A nanobody against a Brucella helix-turn-helix domain protein

A histidine beside a tyrosine marks one edge of the binding site on this target, a helix-turn-helix domain protein from Brucella thiophenivorans. Leucines, an arginine and several acidic residues fill out the surface. The binder was a 124-residue nanobody, numbered here sequentially along its chain rather than by an antibody scheme.

Target sequence: MLILLTSCINGSKQSFGKNLAINPKMRHRILAYIDDNLTDPQLKPRSIQQHFNVSRSHLYRSFEPDGGVAKVIRDKRLRLAYRLLIETQGKQPSLKEITYHCGFPDASQFTKTFKKHYGITPKNARETRG

Starting nanobody: QVQLVESGGGLVQAGGSLRLSCAASRRSSVIKAFAWFRQAPGKEREFVAKISLSSGSTTYGDSVKGRFTISRDNAEYLVYLQMDSLKPEDTAVYYCAADLTSGLRTEPERFYYWGQGTQVTVSS

Structure prediction before any mutation:
Amino acid sequence: MLILLTSCINGSKQSFGKNLAINPKMRHRILAYIDDNLTDPQLKPRSIQQHFNVSRSHLYRSFEPDGGVAKVIRDKRLRLAYRLLIETQGKQPSLKEITYHCGFPDASQFTKTFKKHYGITPKNARETRG
Amino acid sequence: QVQLVESGGGLVQAGGSLRLSCAASRRSSVIKAFAWFRQAPGKEREFVAKISLSSGSTTYGDSVKGRFTISRDNAEYLVYLQMDSLKPEDTAVYYCAADLTSGLRTEPERFYYWGQGTQVTVSS
Repeated sequence: MLILLTSCINGSKQSFGKNLAINPKMRHRILAYIDDNLTDPQLKPRSIQQHFNVSRSHLYRSFEPDGGVAKVIRDKRLRLAYRLLIETQGKQPSLKEITYHCGFPDASQFTKTFKKHYGITPKNARETRG
Repeated sequence: QVQLVESGGGLVQAGGSLRLSCAASRRSSVIKAFAWFRQAPGKEREFVAKISLSSGSTTYGDSVKGRFTISRDNAEYLVYLQMDSLKPEDTAVYYCAADLTSGLRTEPERFYYWGQGTQVTVSS
């Protein structure tokens, strides 16, 4: 009995995989939207809900394995900031410029978030990557 | 660091055409879109046109729609602005700019890299 239920669930996973919380097409569209608007400080879970006309619960479930859509945005912004920081040829941008152009609300929030994610400050990451 | 260099500016009579070019000094994995802005003396910098590198989508400022065309050379990180049916009010310094996202935002503050500009003068 339990083995048959497991096989049925696995065998029909593709047909039941259209639950909005696990819909691969909707997730892909949201990720593309995030990439298109990544540095806009108004990009937030709420603005995604409005753009796609999806509920807070649906958005939460769609990104639960990632730790939430807000974390996805933050991590993508941090990765962009890291790439800008390690750009070593020519004049380097200030930490204020990187903060602004990566969509962080201020330099204090950027520094705190960056250090939490990478374990070192943005200044140290720039100096040690040389 | 990426440098943007504009060329193709000059003096042209009203009704004429001009083609601006913008070259990036090197490829960059962080650039997602290019745009043209312009600034006439005593005026704020105005959005002219933007092209997304990922989708090829374009958008134009209201004052140039139907007369100007933005395009790109995907292989060379070259961006062009074809300007047709030029008017004296098109006289400005034209700037190339690069955005780190492909989004629809057109505010100058959203653009990370900027060229030094090229002068376009349209005489009546």

Every structure and outcome below is a computed prediction, and none was checked by experiment. At the start, the nanobody's CDR3 loop reached from target Asp36 across Leu80 and Leu84 to Tyr100 and His101, while CDR1 met target Leu80, Arg83 and Gln89. Each substitution was made in the nanobody and compared with the working design, meaning the best one up to that point.

Trial 1. L104F enlarged a CDR3 leucine that had no consistent contact with the target. The variant ranked worse, and the model could not place it with confidence. With no contact to lose, the interface offered no explanation, though the ring may have disturbed the loop itself.

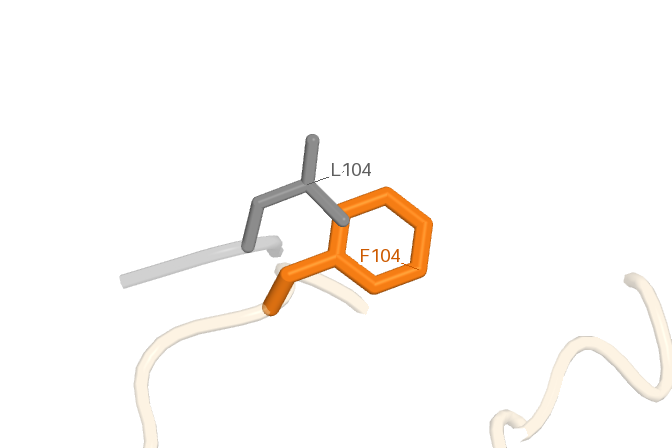
L104F, with no target residue near enough to draw; close-ups show the old side chain in gray, the new one in orange and target residues in blue. Only one of the repeated predictions is pictured each time, with dashes for its possible hydrogen bonds; the text counts only contacts that most of the models share.

Trial 2. L100Y replaced the CDR3 leucine that rested against target Leu80. This was far inferior by the score, and no reliable pose emerged. Two leucines make a compact hydrophobic pair, and a longer, rigid ring with a polar tip probably did not fit the same space.

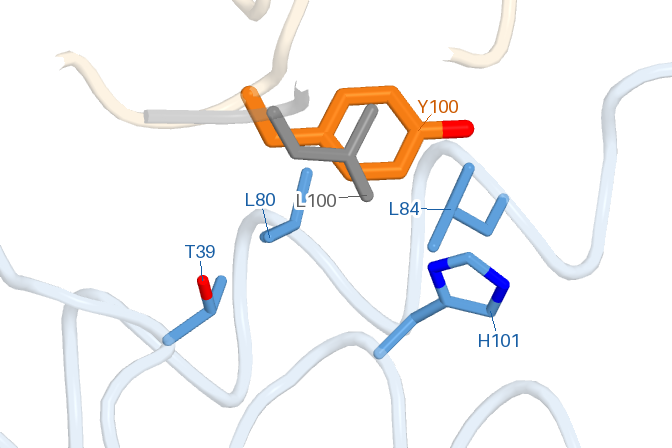
L100Y with target Thr39, Leu80, Leu84 and His101.

Trial 3. G103S added a small side chain to a CDR3 glycine whose backbone hydrogen-bonded to the backbone of target Asp36. The design ranked far worse, and its placement became uncertain. Glycine permits backbone angles that other residues resist, but one substitution could not establish that this was the cause.

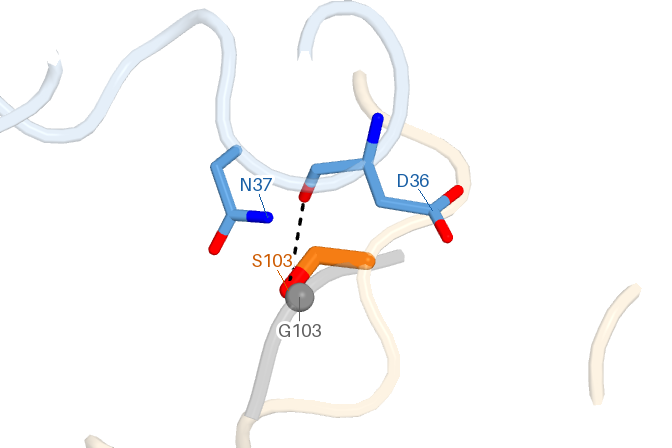
G103S with target Asp36 and Asn37.

Trial 4. Y112S exchanged the CDR3 tyrosine lying against target Leu84 and His101 for serine. The variant was predicted to bind far more weakly and had no dependable pose. Serine kept a hydroxyl but gave up the ring, likely leaving this largely nonpolar patch uncovered.

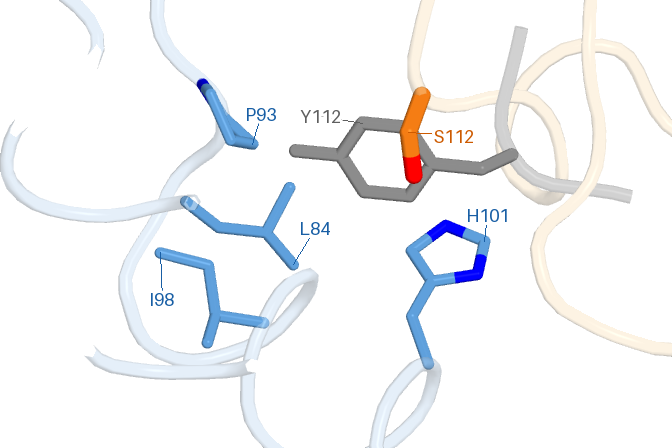
Y112S with target Leu84, Pro93, Ile98 and His101.

Trial 5. G103L returned to the glycine that paired with the backbone of target Asp36. The ranking was about the same, and the working design stayed unchanged. Leu103 made no lasting contact, and nanobody Glu109 no longer touched target Tyr100. Since leucine was tolerated, neither size nor a strict need for glycine accounted for the serine result, which remained unexplained.

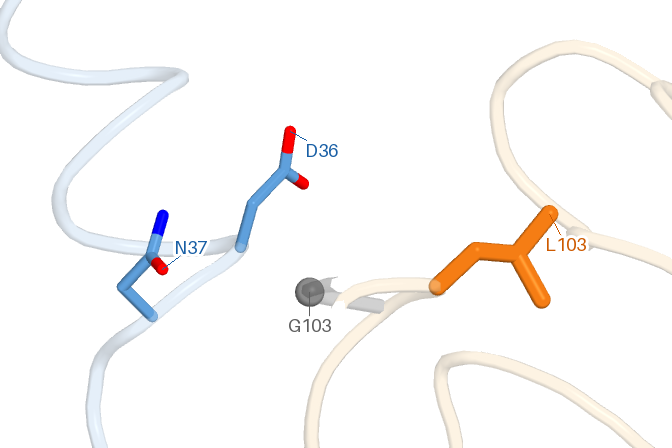
G103L with target Asp36 and Asn37.

Trial 6. S102T added a methyl group to a CDR3 serine that only grazed target Asp36. It was inferior by the score, and the pose could not be trusted. Threonine branches right next to the backbone, so it may have crowded the loop's approach to the aspartate.

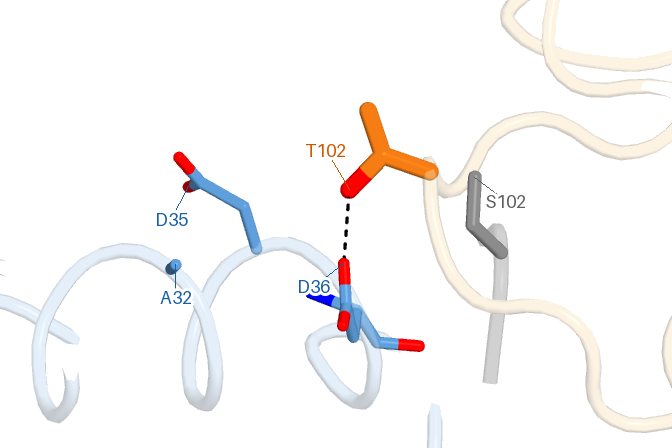
S102T with target Ala32, Asp35 and Asp36.

Trial 7. T101N altered the CDR3 threonine that sat against target Leu38 and Thr39. The variant ranked better and became the working design. Asn101 only brushed target Asp36, Asn37, Thr39 and Asp40, but other residues changed their contacts. Nanobody Ser102 gained a hydrogen bond to the backbone of target Asp36, and nanobody Arg110 gained one to target Tyr100 as Glu109 lost touch with that ring. The benefit probably came from the loop settling differently along this polar stretch.

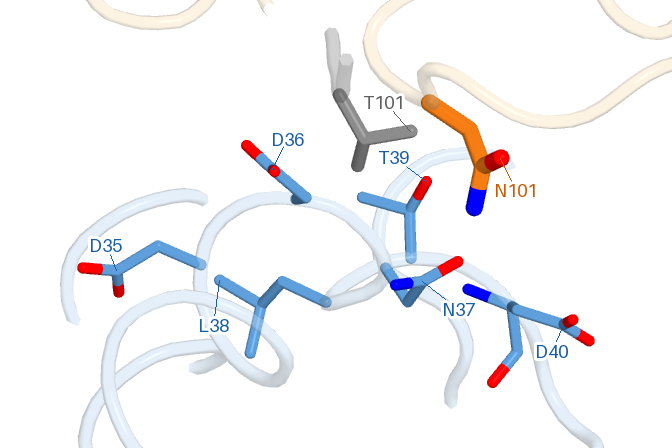
T101N with target Asp35, Asp36, Asn37, Leu38, Thr39 and Asp40.

Trial 8. Y112V put valine in place of the tyrosine, which now touched target Pro93 as well as Leu84 and His101. It ranked far worse, with no convincing pose. Hydrophobic character alone seemed insufficient, presumably because valine, like serine, was too short to span the patch.

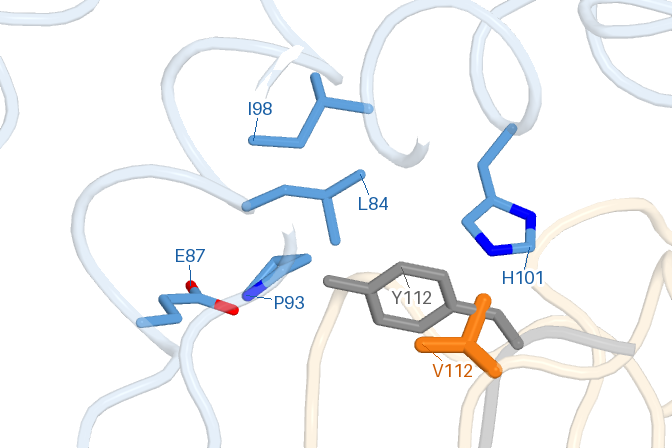
Y112V with target Leu84, Glu87, Pro93, Ile98 and His101.

Trial 9. S54Y changed a CDR2 serine that hydrogen-bonded to target Asp36 in the working design. Predicted binding was weaker. Tyr54 found no steady partner, and the nanobody shifted. Its Gln1 gained a backbone hydrogen bond with target Gln89, and its Asn101 bonded to the backbone of target Leu38 and Thr39. However, nanobody Arg110 lost its bond to target Tyr100, and nanobody Tyr113 stopped packing against target Glu87. The stiff ring apparently could not take over the serine's link to the aspartate.

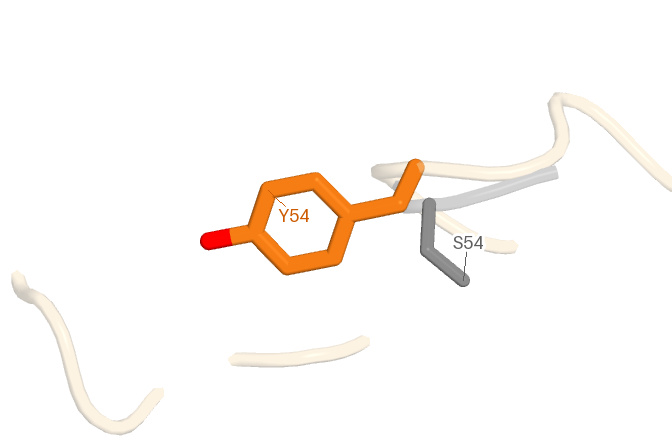
S54Y, with the old binder laid onto the new pose and no target residue near enough to draw.

Trial 10. K32L replaced a CDR1 lysine that lightly touched target Asp35 and Asp36. The result was far inferior by the score, and the complex was not confidently modelled. A positive charge can attract neighboring carboxylates without close packing, and leucine would have removed that attraction.

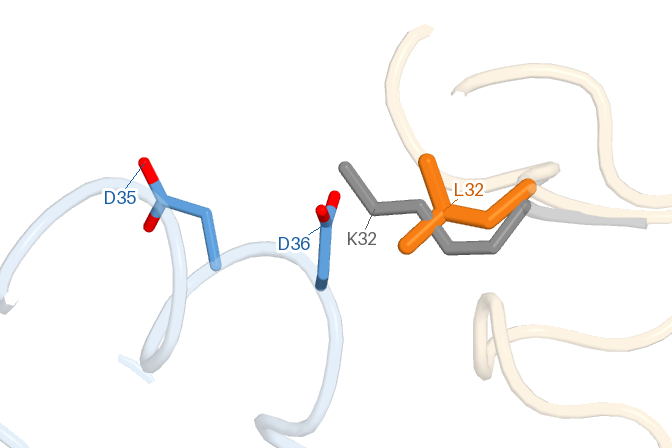
K32L with target Asp35 and Asp36, the variant laid onto the earlier design's pose.

Trial 11. Y112I tried isoleucine where tyrosine covered target Leu84, Pro93 and His101. The design ranked worse. Ile112 still reached Leu84 and His101 but not Pro93, and neighboring nanobody Tyr113 lost both its hydrogen bond and its packing with target Glu87. New contacts from nanobody Asn101 to target Asn37, and from Arg110 to the backbone of target Thr39, did not compensate. Isoleucine seemed long enough to hold a pose, yet a poor substitute for a broad ring.

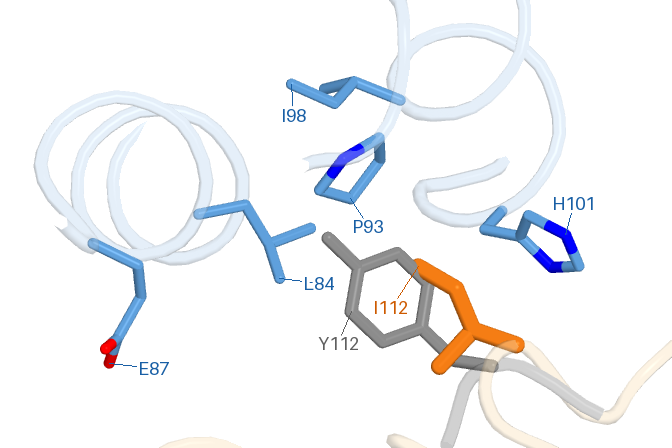
Y112I with target Leu84, Glu87, Pro93, Ile98 and His101.

Trial 12. Y113I replaced the CDR3 tyrosine that both leaned on and hydrogen-bonded to target Glu87. This variant was predicted to bind more weakly. Ile113 held no stable contact, and the pose moved. Nanobody Gln1 traded packing on target Gln89 for a backbone hydrogen bond, Arg26 packed against that same glutamine, and Asn101 met target Asp36. Both hydrogen bonds gained in trial 7 disappeared. Isoleucine's side chain cannot donate a hydrogen bond to a glutamate, which likely loosened this edge of the interface.

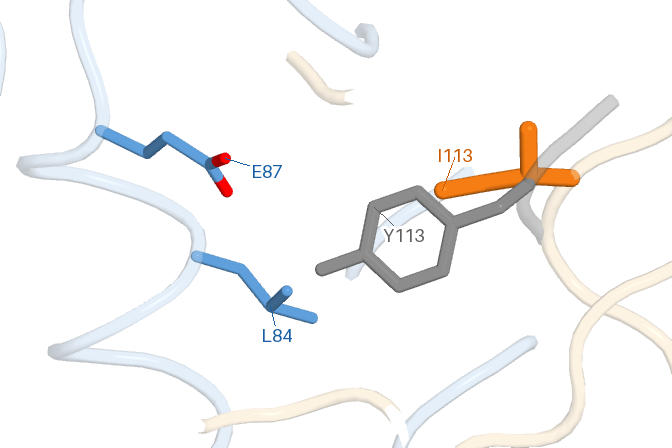
Y113I with target Leu84 and Glu87.

Trial 13. S29D introduced a negative charge at the CDR1 serine that hydrogen-bonded to target Arg83. It was superior by the score and was carried forward alongside T101N. Asp29 formed a salt bridge with the arginine, and no other contacts changed. Adding charge attraction to an existing polar pairing was the likely source of the gain.

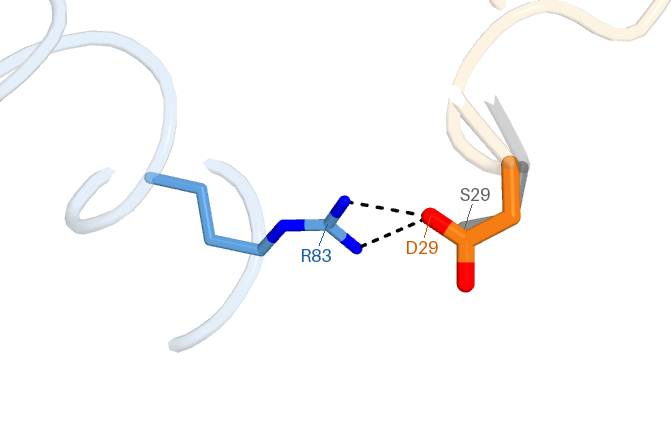
S29D with target Arg83.

Trial 14. S54R placed arginine at the CDR2 serine that hydrogen-bonded to target Asp36. The ranking was essentially level, so serine stayed. Arg54 packed against Asp36 and formed a salt bridge with it, while nanobody Leu100 gained contact with target Leu84. Unlike tyrosine, the flexible arginine kept the link to the aspartate, but the cost of ordering and desolvating it may have cancelled any benefit.

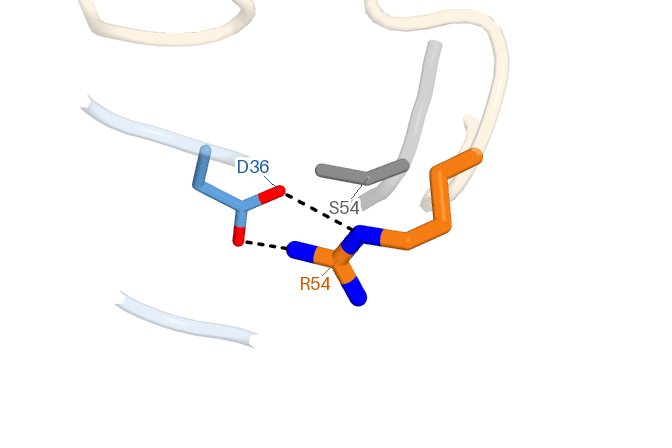
S54R with target Asp36.

Trial 15. Y112F removed only the hydroxyl from the tyrosine, which in the working design touched target Leu84, Lys91 and His101. Even this ranked worse. Phe112 packed against Leu84, Pro93 and His101 but no longer reached Lys91. The ring seemed to supply much of the fit, with the hydroxyl perhaps extending it toward the lysine, although no hydrogen bond was seen there.

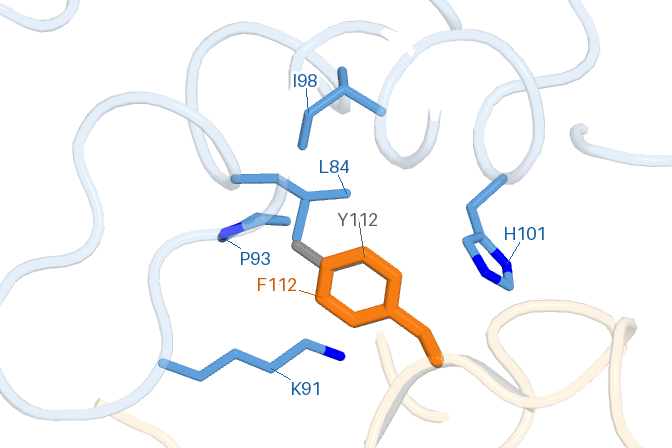
Y112F with target Leu84, Lys91, Pro93, Ile98 and His101.

Trial 16. F111N swapped a CDR3 phenylalanine, in only glancing contact with target His101, for a small polar residue. Binding was predicted to be far weaker, and the model found no trustworthy placement. So slight a contact hardly explained the loss, and the ring may instead have supported the shape of CDR3.

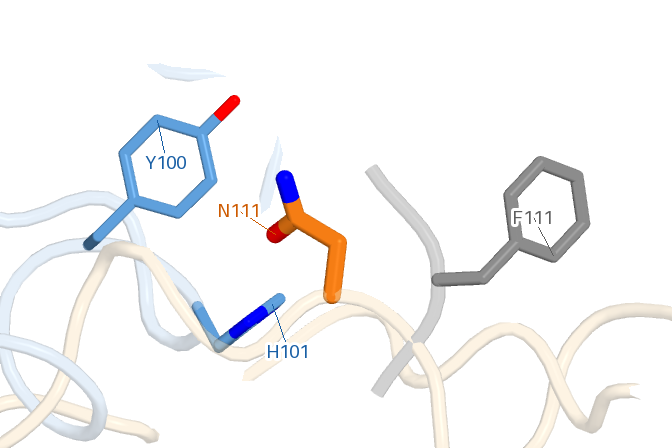
F111N with target Tyr100 and His101, the variant laid onto the earlier design's pose.

Trial 17. S102A removed the hydroxyl from the CDR3 serine that by now packed against target Asp36 and bonded to its backbone through both main chain and side chain. The variant ranked better and became the working design. Ala102 kept the packing and the main-chain hydrogen bond, so the side-chain bond was apparently dispensable. Together with the earlier threonine result, this suggested a close approach that suited a small, unbranched residue.

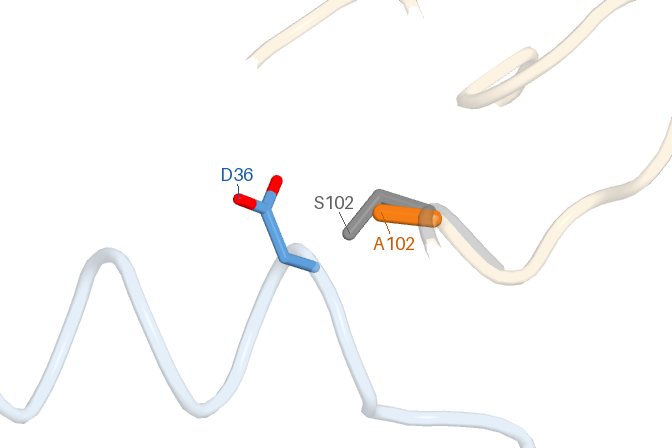
S102A with target Asp36.

The best design overall carried S29D, T101N and S102A. It ranked far better than the starting nanobody, and its interface was predicted with confidence.

Final nanobody: QVQLVESGGGLVQAGGSLRLSCAASRRSDVIKAFAWFRQAPGKEREFVAKISLSSGSTTYGDSVKGRFTISRDNAEYLVYLQMDSLKPEDTAVYYCAADLNAGLRTEPERFYYWGQGTQVTVSS

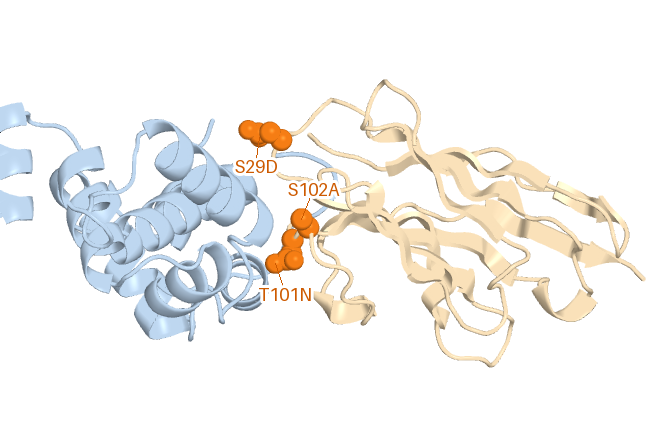
The whole final complex, with the target in pale blue, the binder in pale orange and the side chains that differ from the start as orange spheres.

For this target, the predictions favored a broad aromatic side chain over Leu84, Lys91, Pro93 and His101, where nanobody Tyr112 outranked every replacement tried. Target Glu87 suited the ring and hydrogen-bond donor of nanobody Tyr113. Target Leu80 was covered by the compact hydrophobic side chains of nanobody Val30 and Leu100, and target Arg83 preferred an acidic partner at position 29.

Around target Asp36, the predictions favored a close backbone pairing through nanobody Ala102, a positive Lys32 nearby and a hydrogen-bond donor able to reach from position 54, where serine was enough. Asparagine was preferred to threonine at nanobody position 101, probably for its effect on the loop.

The predictions argued against shrinking either nanobody tyrosine at 112 and 113, putting tyrosine at 54 or 100, threonine at 102 or serine at 103, and removing the charge at 32. They also favored keeping nanobody Leu104 and Phe111, although neither made much contact with the target.